User: The target is a MarR family winged helix-turn-helix transcriptional regulator from Kineosporia.

Target sequence: MDEWPGSDTGRAPAPVRGSFLLERVYADSARDLGIPPRQGVLLCVLTPGPLELSRLGTVLRVAEPVLTGLVEAAEASRHVTRTTDPAGTHTGTVTVVLTSIGASIAQEFYDETCARIDALTYGLSISERTALAALLGRFMVGRHRPRPVTHLHAGTRSGSGPRPHNTPTPPAQSA

Starting minibinder: MSKKKRKKIKKEIKRLEEDMMLILEEMEKVLEMLEEHGDEMSPEEIEAYQERFKKLLDLFMMLAEMRIRAEKQL

Backbone model:
Amino acid sequence: MDEWPGSDTGRAPAPVRGSFLLERVYADSARDLGIPPRQGVLLCVLTPGPLELSRLGTVLRVAEPVLTGLVEAAEASRHVTRTTDPAGTHTGTVTVVLTSIGASIAQEFYDETCARIDALTYGLSISERTALAALLGRFMVGRHRPRPVTHLHAGTRSGSGPRPHNTPTPPAQSA
Amino acid sequence: MSKKKRKKIKKEIKRLEEDMMLILEEMEKVLEMLEEHGDEMSPEEIEAYQERFKKLLDLFMMLAEMRIRAEKQL
């Protein structure tokens, strides 16, 4: 349950193509349910049981400030609660727990998301899926090409040296 | 459902399929520009082509959802 169930499809290049499509599916499902972006995934990760805040951040692969904001919004909506009892955890850690309302929303998000993934899988022809996968693969390869390092690193510290004299022009890279 | 309504839905599905194919072709053209001319582009131009690709992908997915909804009415 470290990732959303439909995210590990194995399509090539699987993690990169999956992230674009899954991000849209998650965003559309969250919007239809009237919850903030990424809150659906947060709630679904908690359906097997409570998680400590640090573990939840690892599973969701988000930094602590982002995670804190997600949890606070979910708590304000009464979808989760936090346990801040230091003695209860022996380490003073915070545990996040679904409420019954949060569990119901998580189930609705999961069902809606699965229905969207099923519709895309069965609603696209084999040729359409093949073409889309190829285009996504080419797009992501272009984004991950190396960038020239020497001059750009010098420029990010004051006192930049002369302009670069090495390495091919980098592709656009983003995470 | 009447035969007339079913025929109209089938025509809509065919139009959606044709539009989806055209969008895939446009997405490929965007990639060809980036692949063939990207070294000559400014960072701003590259970003603009990347955003166009992402917007075409969004449209493709929207049409795919519309086709699925139409198919469920048959």

Advisor: All structures and outcomes here are computed, with each verdict resting on a score for a predicted interface rather than an experiment.

User: The first step changes the binder's E to D at position 47, L to M at position 57 and M to V at position 61. What happens?

Advisor: On binder helix 2, E47 has no steady contact, L57 touches target L136, and M61 meets target L21 and L120. The variant comes out ahead in the prediction and becomes the current lead. D47 forms a salt bridge with target R61, M57 reaches target L132, and V61 meets target L21 and T121. The pose shifts, bringing binder E51 and K55 against target F20 and pairing binder K54 with target E23. This wider interface may explain the gain, though no substitution is isolated.

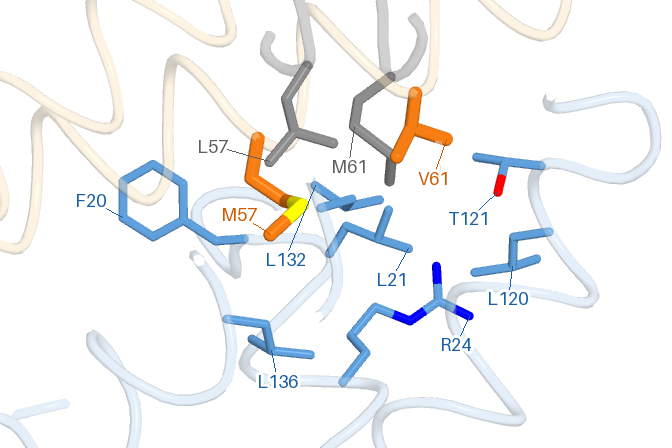
M to V at position 61 and L to M at position 57 near target L21, T121 and L132, with old side chains gray, new ones orange and target residues blue. These views use one predicted model apiece and draw its polar contacts as dashes; the text goes by what most predictions agree on, which may be fewer bonds.

User: What about K to S at position 54, V to M at position 61 and I to R at position 68?

Advisor: K54 touches target F20, E23 and F139, V61 touches target L21 and T121, and I68 lies against target Y122 and G123. This set underperforms in silico. M61 keeps both partners, but S54 only grazes target F139 and R68 only grazes target G123. Losing the salt bridge and loop packing probably costs it.

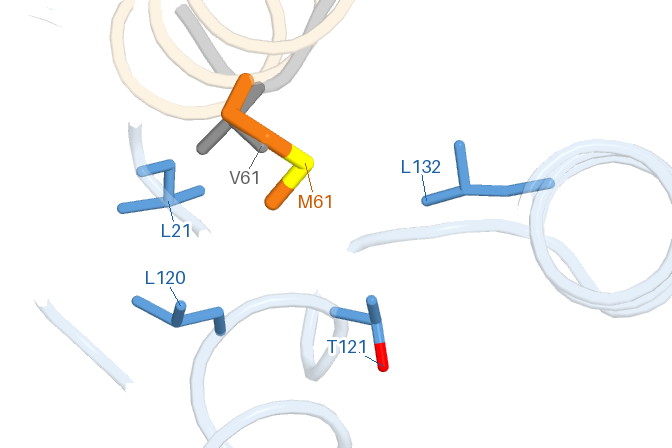
V to M at position 61, with target L21, L120 and T121.

User: And L to I at position 24, F to M at position 53 and K to L at position 54?

Advisor: L24, on helix 1, touches target L135, F53 touches target L135 and F139, and K54 spans target F20, E23 and F139. The combination is far inferior by the score. It cannot be placed reliably, so contacts cannot identify the cause.

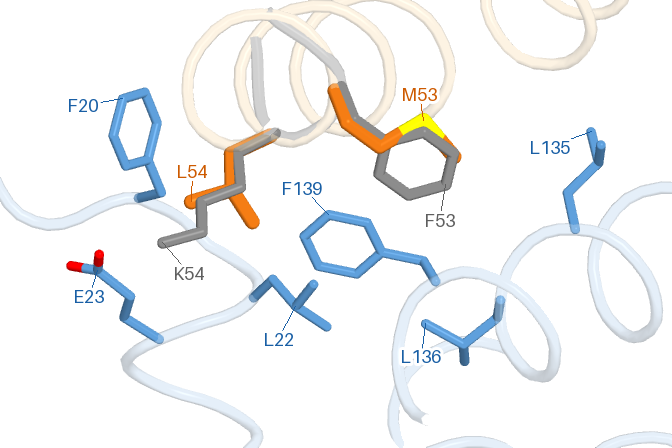
K to L at position 54 and F to M at position 53, overlaid on the earlier pose near target E23, L135 and F139.

User: How does P to I at position 43 fare?

Advisor: P43, early in helix 2, touches target T58 and makes a backbone hydrogen bond to target R61. The substitution is computed to be unfavorable. I43 finds no steady partner, and the binder shifts, pulling its E51, K54 and K55 off target F20. Proline's rigidity may help position this helix.

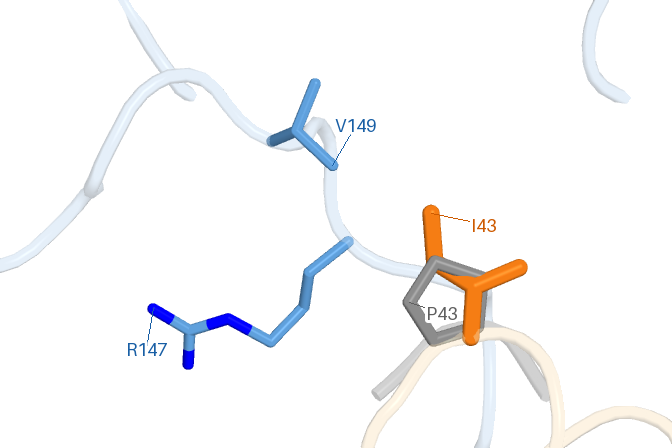
P to I at position 43 near target R147 and V149, with the old binder overlaid on the new pose.

User: What of L to V at position 31, D to N at position 39 and K to F at position 54?

Advisor: L31 touches target L135, R138 and F139, D39 pairs with target R55 and touches target H144, and K54 bridges to target E23 beside F20 and F139. The variant comes out behind in the prediction. In a shifted pose, V31 loses target L135, N39 has no steady contact, and F54 keeps only target F139. Removing two salt bridges plausibly outweighs the packing gained elsewhere.

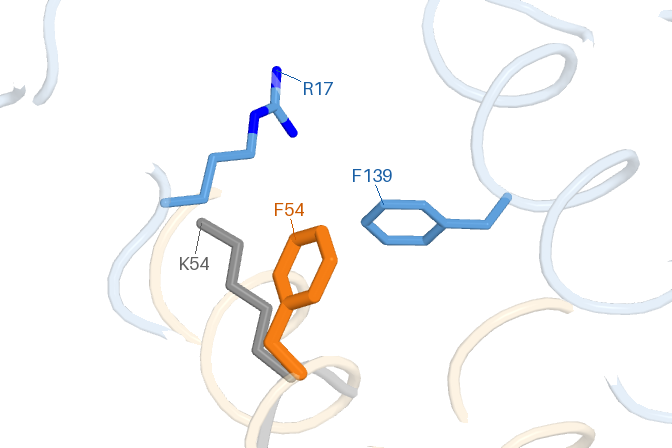
K to F at position 54 in the new pose, with target R17 and F139.

User: Next is F to L at position 60.

Advisor: F60, on helix 2, rests against target L124 and L132. Leucine outperforms it in silico and joins the current lead. L60 keeps both partners, while binder L24 gains target E128 and L132, binder A64 gains target G123, and binder M27 loses target L135. A smaller hydrophobic side chain may let its neighbors settle closer.

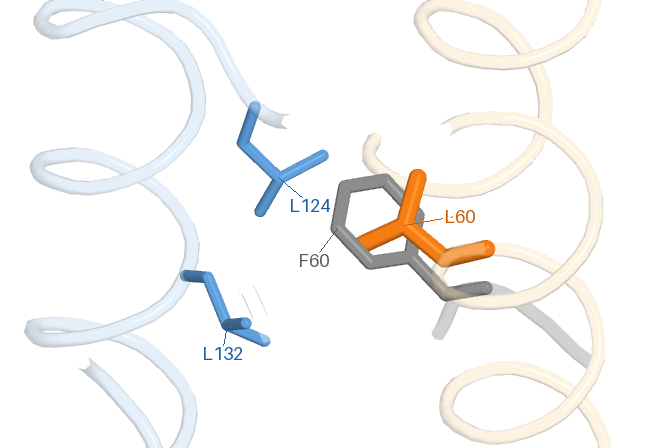
F to L at position 60, with target L124 and L132.

User: And E to I at position 40?

Advisor: E40, on helix 1, has no steady target contact. The score is essentially unchanged, so the current lead stays. I40 also lacks a partner, suggesting this position lies outside the interface.

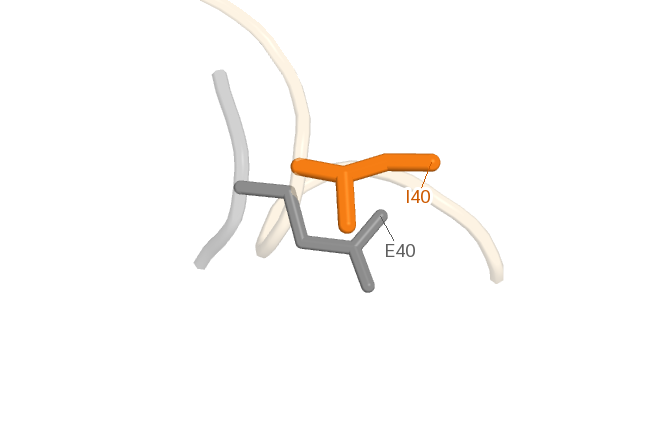
E to I at position 40, with no target residue near enough to draw.

User: What does F to R at position 53 do?

Advisor: F53 sits against target L135 and F139. Arginine is computed to be strongly unfavorable, and no dependable pose emerges. This hydrophobic patch probably accommodates a charge poorly.

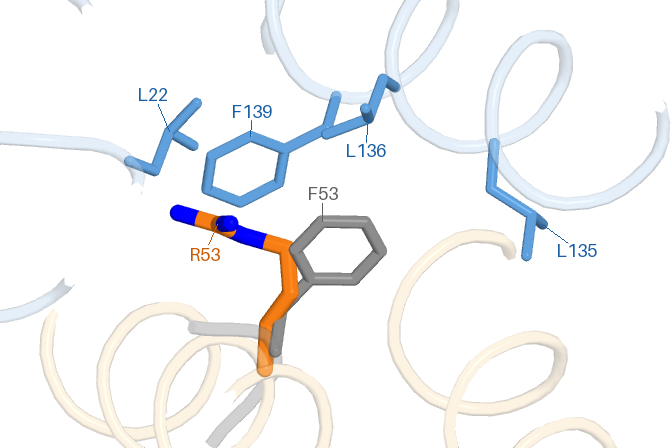
F to R at position 53, overlaid on the earlier pose near target L135, L136 and F139.

User: And K to E at position 55?

Advisor: K55 leans on target F20. The two designs come out about level, and the current lead keeps lysine. E55 touches the same ring, so the contact likely depends on the side chain's carbons more than its charge.

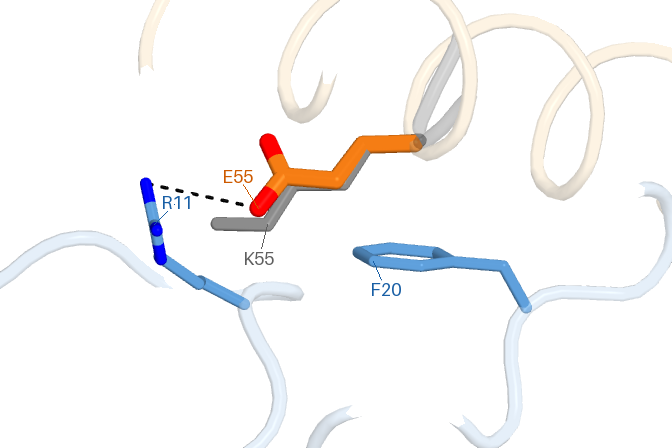
K to E at position 55 in the new pose, with target R11 and F20.

User: How about D to S at position 58?

Advisor: D58, midway along helix 2, touches target F20 and L21 and hydrogen bonds to the latter's backbone. Serine comes out far behind in the prediction. S58 touches target G18 instead, and the shifted binder loses its E51 and K54 contacts with target F20 and its bridge to target E23. Serine may be too short to hold the backbone anchor.

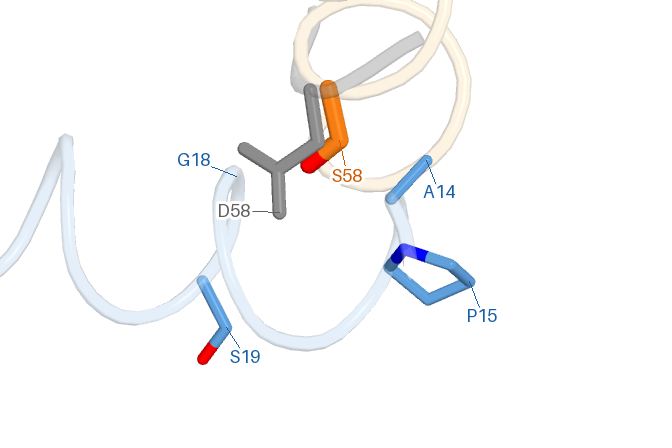
D to S at position 58 in the new pose, with target G18 and S19.

User: And D to N at position 58?

Advisor: Here D58 again starts out bonded to target L21. Asparagine underperforms heavily in silico. N58 bonds to the backbone of target G18, the pose shifts, and the same contacts disappear. Since asparagine matches aspartate in size, both results suggest that the negative charge matters, perhaps because target L21 begins a helix, where exposed backbone NH groups suit a carboxylate.

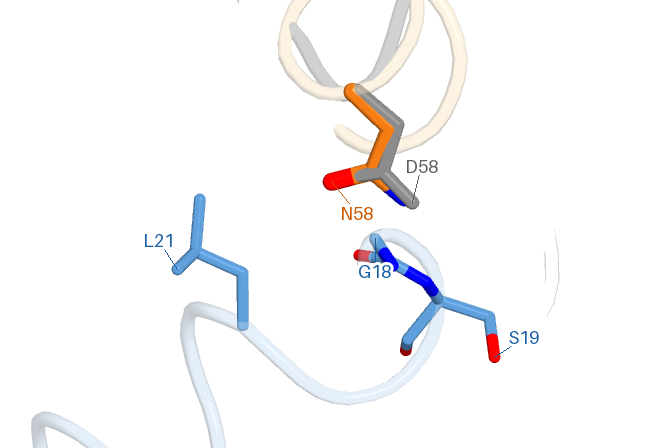
D to N at position 58 in the new pose, with target G18, S19 and L21.

User: What about D to P at position 47, F to I at position 53 and A to T at position 64?

Advisor: D47 now only brushes target R61, F53 touches target L135 and F139, and A64 meets target G123 and L124. By the score, this step is far inferior, with no trustworthy pose. Proline may disrupt helix 2 and isoleucine may pack poorly, but their effects cannot be separated.

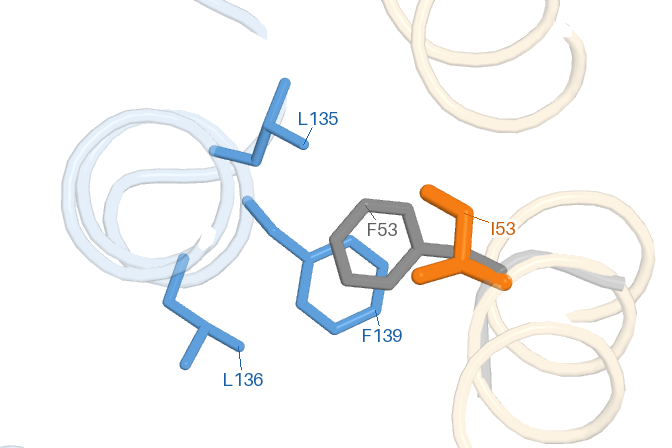
F to I at position 53, overlaid on the earlier pose near target L135, L136 and F139.

User: Next is M to I at position 20.

Advisor: M20, on helix 1, only grazes target L124. The substitution is computed to be favorable and enters the current lead. I20 nestles against target L124 and E128, and binder A64 gains target T121. The compact, branched side chain may fit this edge better than flexible methionine.

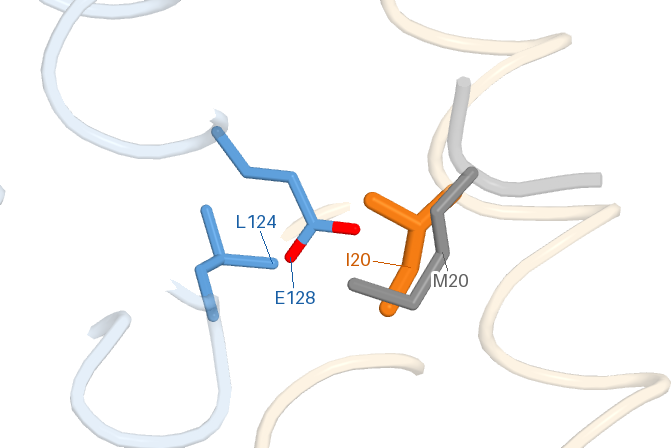
M to I at position 20, with target L124 and E128.

User: And A to H at position 64?

Advisor: A64 touches target T121, G123 and L124. The prediction is roughly a tie, so alanine stays. H64 keeps those partners and bonds to the backbone of target Y122, but binder I20, L60 and V61 each lose a contact, which may cancel the gain.

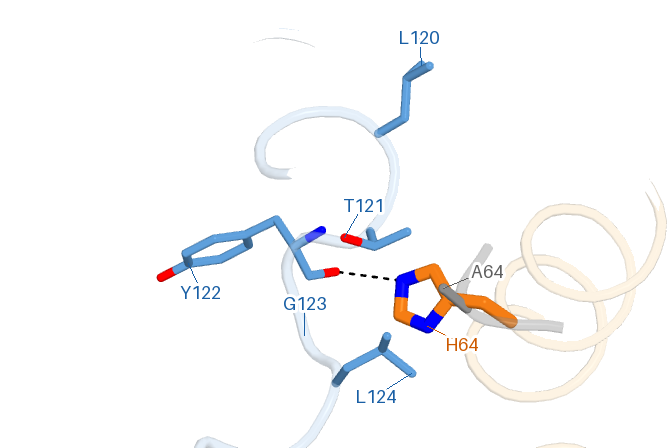
A to H at position 64, with target T121, Y122, G123 and L124.

User: What follows from E to Q at position 32, L to A at position 34 and F to W at position 53?

Advisor: E32 skims target R138, L34 skims target H144, and F53 presses on target L135 and F139. The variant underperforms badly in silico, and its placement is uncertain. Tryptophan may be too bulky, though the other substitutions could contribute.

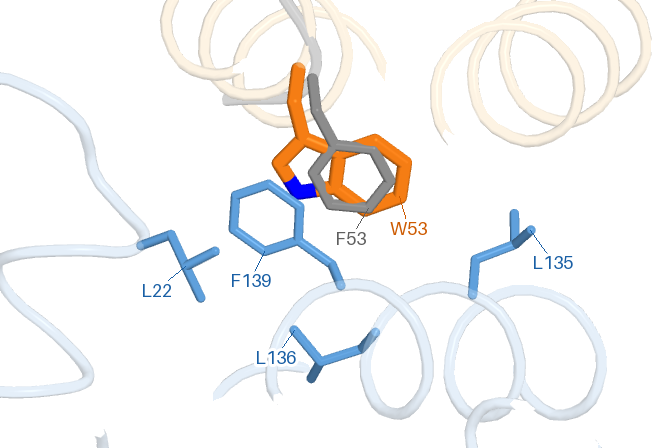
F to W at position 53, overlaid on the earlier pose near target L22, L135 and F139.

User: And M to F at position 27, E to D at position 44 and Q to S at position 50?

Advisor: M27 touches target L132, E44 brushes target R61, and Q50 rests on target F139. Together the substitutions are computed to be highly unfavorable. Without a reliable pose, crowding by binder F27 and lost packing at binder S50 are only guesses.

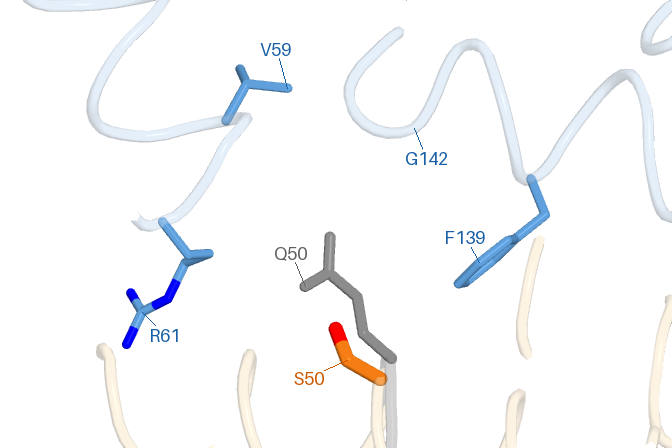
Q to S at position 50, overlaid on the earlier pose near target R61 and F139.

User: What about V to L at position 61?

Advisor: V61 sits against target L21 and L120. Leucine comes out far behind in the prediction. L61 keeps both and adds target T121, but the pose shifts and binder E51, K54 and K55 all leave target F20. The longer side chain may wedge helix 2 out of place.

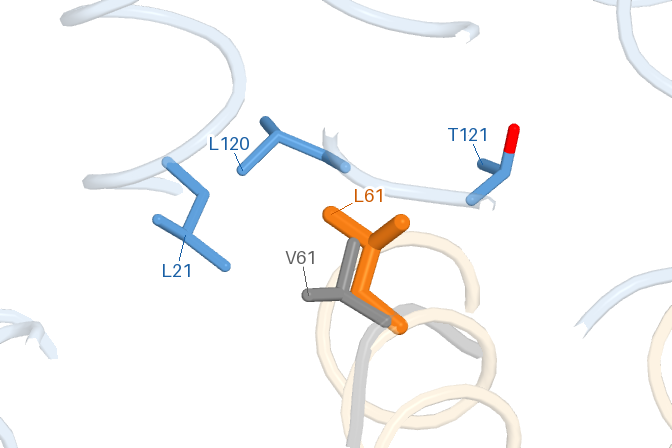
V to L at position 61 in the new pose, with target L21, L120 and T121.

User: Which design is best overall, and what does this target want?

Advisor: The current lead, carrying I20, D47, M57, L60 and V61, is far superior to the start by the score and has a confidently predicted interface.

Its sequence: MSKKKRKKIKKEIKRLEEDIMLILEEMEKVLEMLEEHGDEMSPEEIDAYQERFKKLMDLLVMLAEMRIRAEKQL

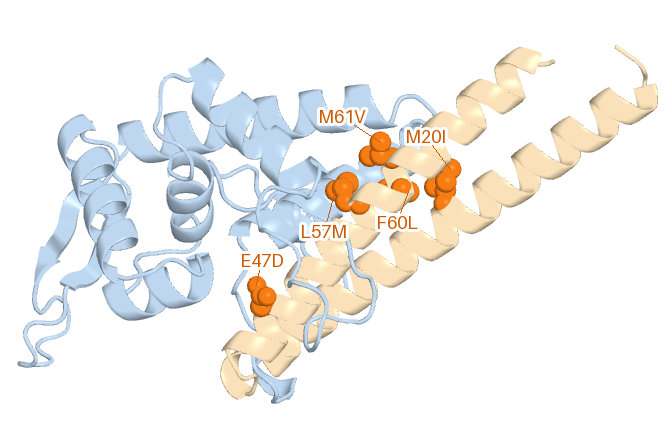
The final complex, with the target pale blue, the binder pale orange and side chains that differ from the start as orange spheres.

The predictions favor a hydrophobic face, with binder L31 and F53 on target L135 and F139, and binder L24, M27, M57 and L60 on target L132. Modest size suits the adjoining positions: isoleucine at 20 and leucine at 60 against target L124, and valine at 61 against target L21 and L120.

Around that face, they favor binder D58 at the backbone of target L21 and binder P43 beside target R61. The modelled salt bridges join binder K54 to target E23, binder D47 to target R61, binder E28 and E35 to target R138, and binder R67 to target E128. Binder positions 40, 55 and 64 tolerate the single substitutions tried.

The predictions argue against neutral replacements for binder D58, a larger residue at 61 or arginine at 53. Other replacements of binder F53 and K54 also fall behind, though only in combinations. Extra local contacts do not appear to compensate when helix 2 loses its hold on target F20.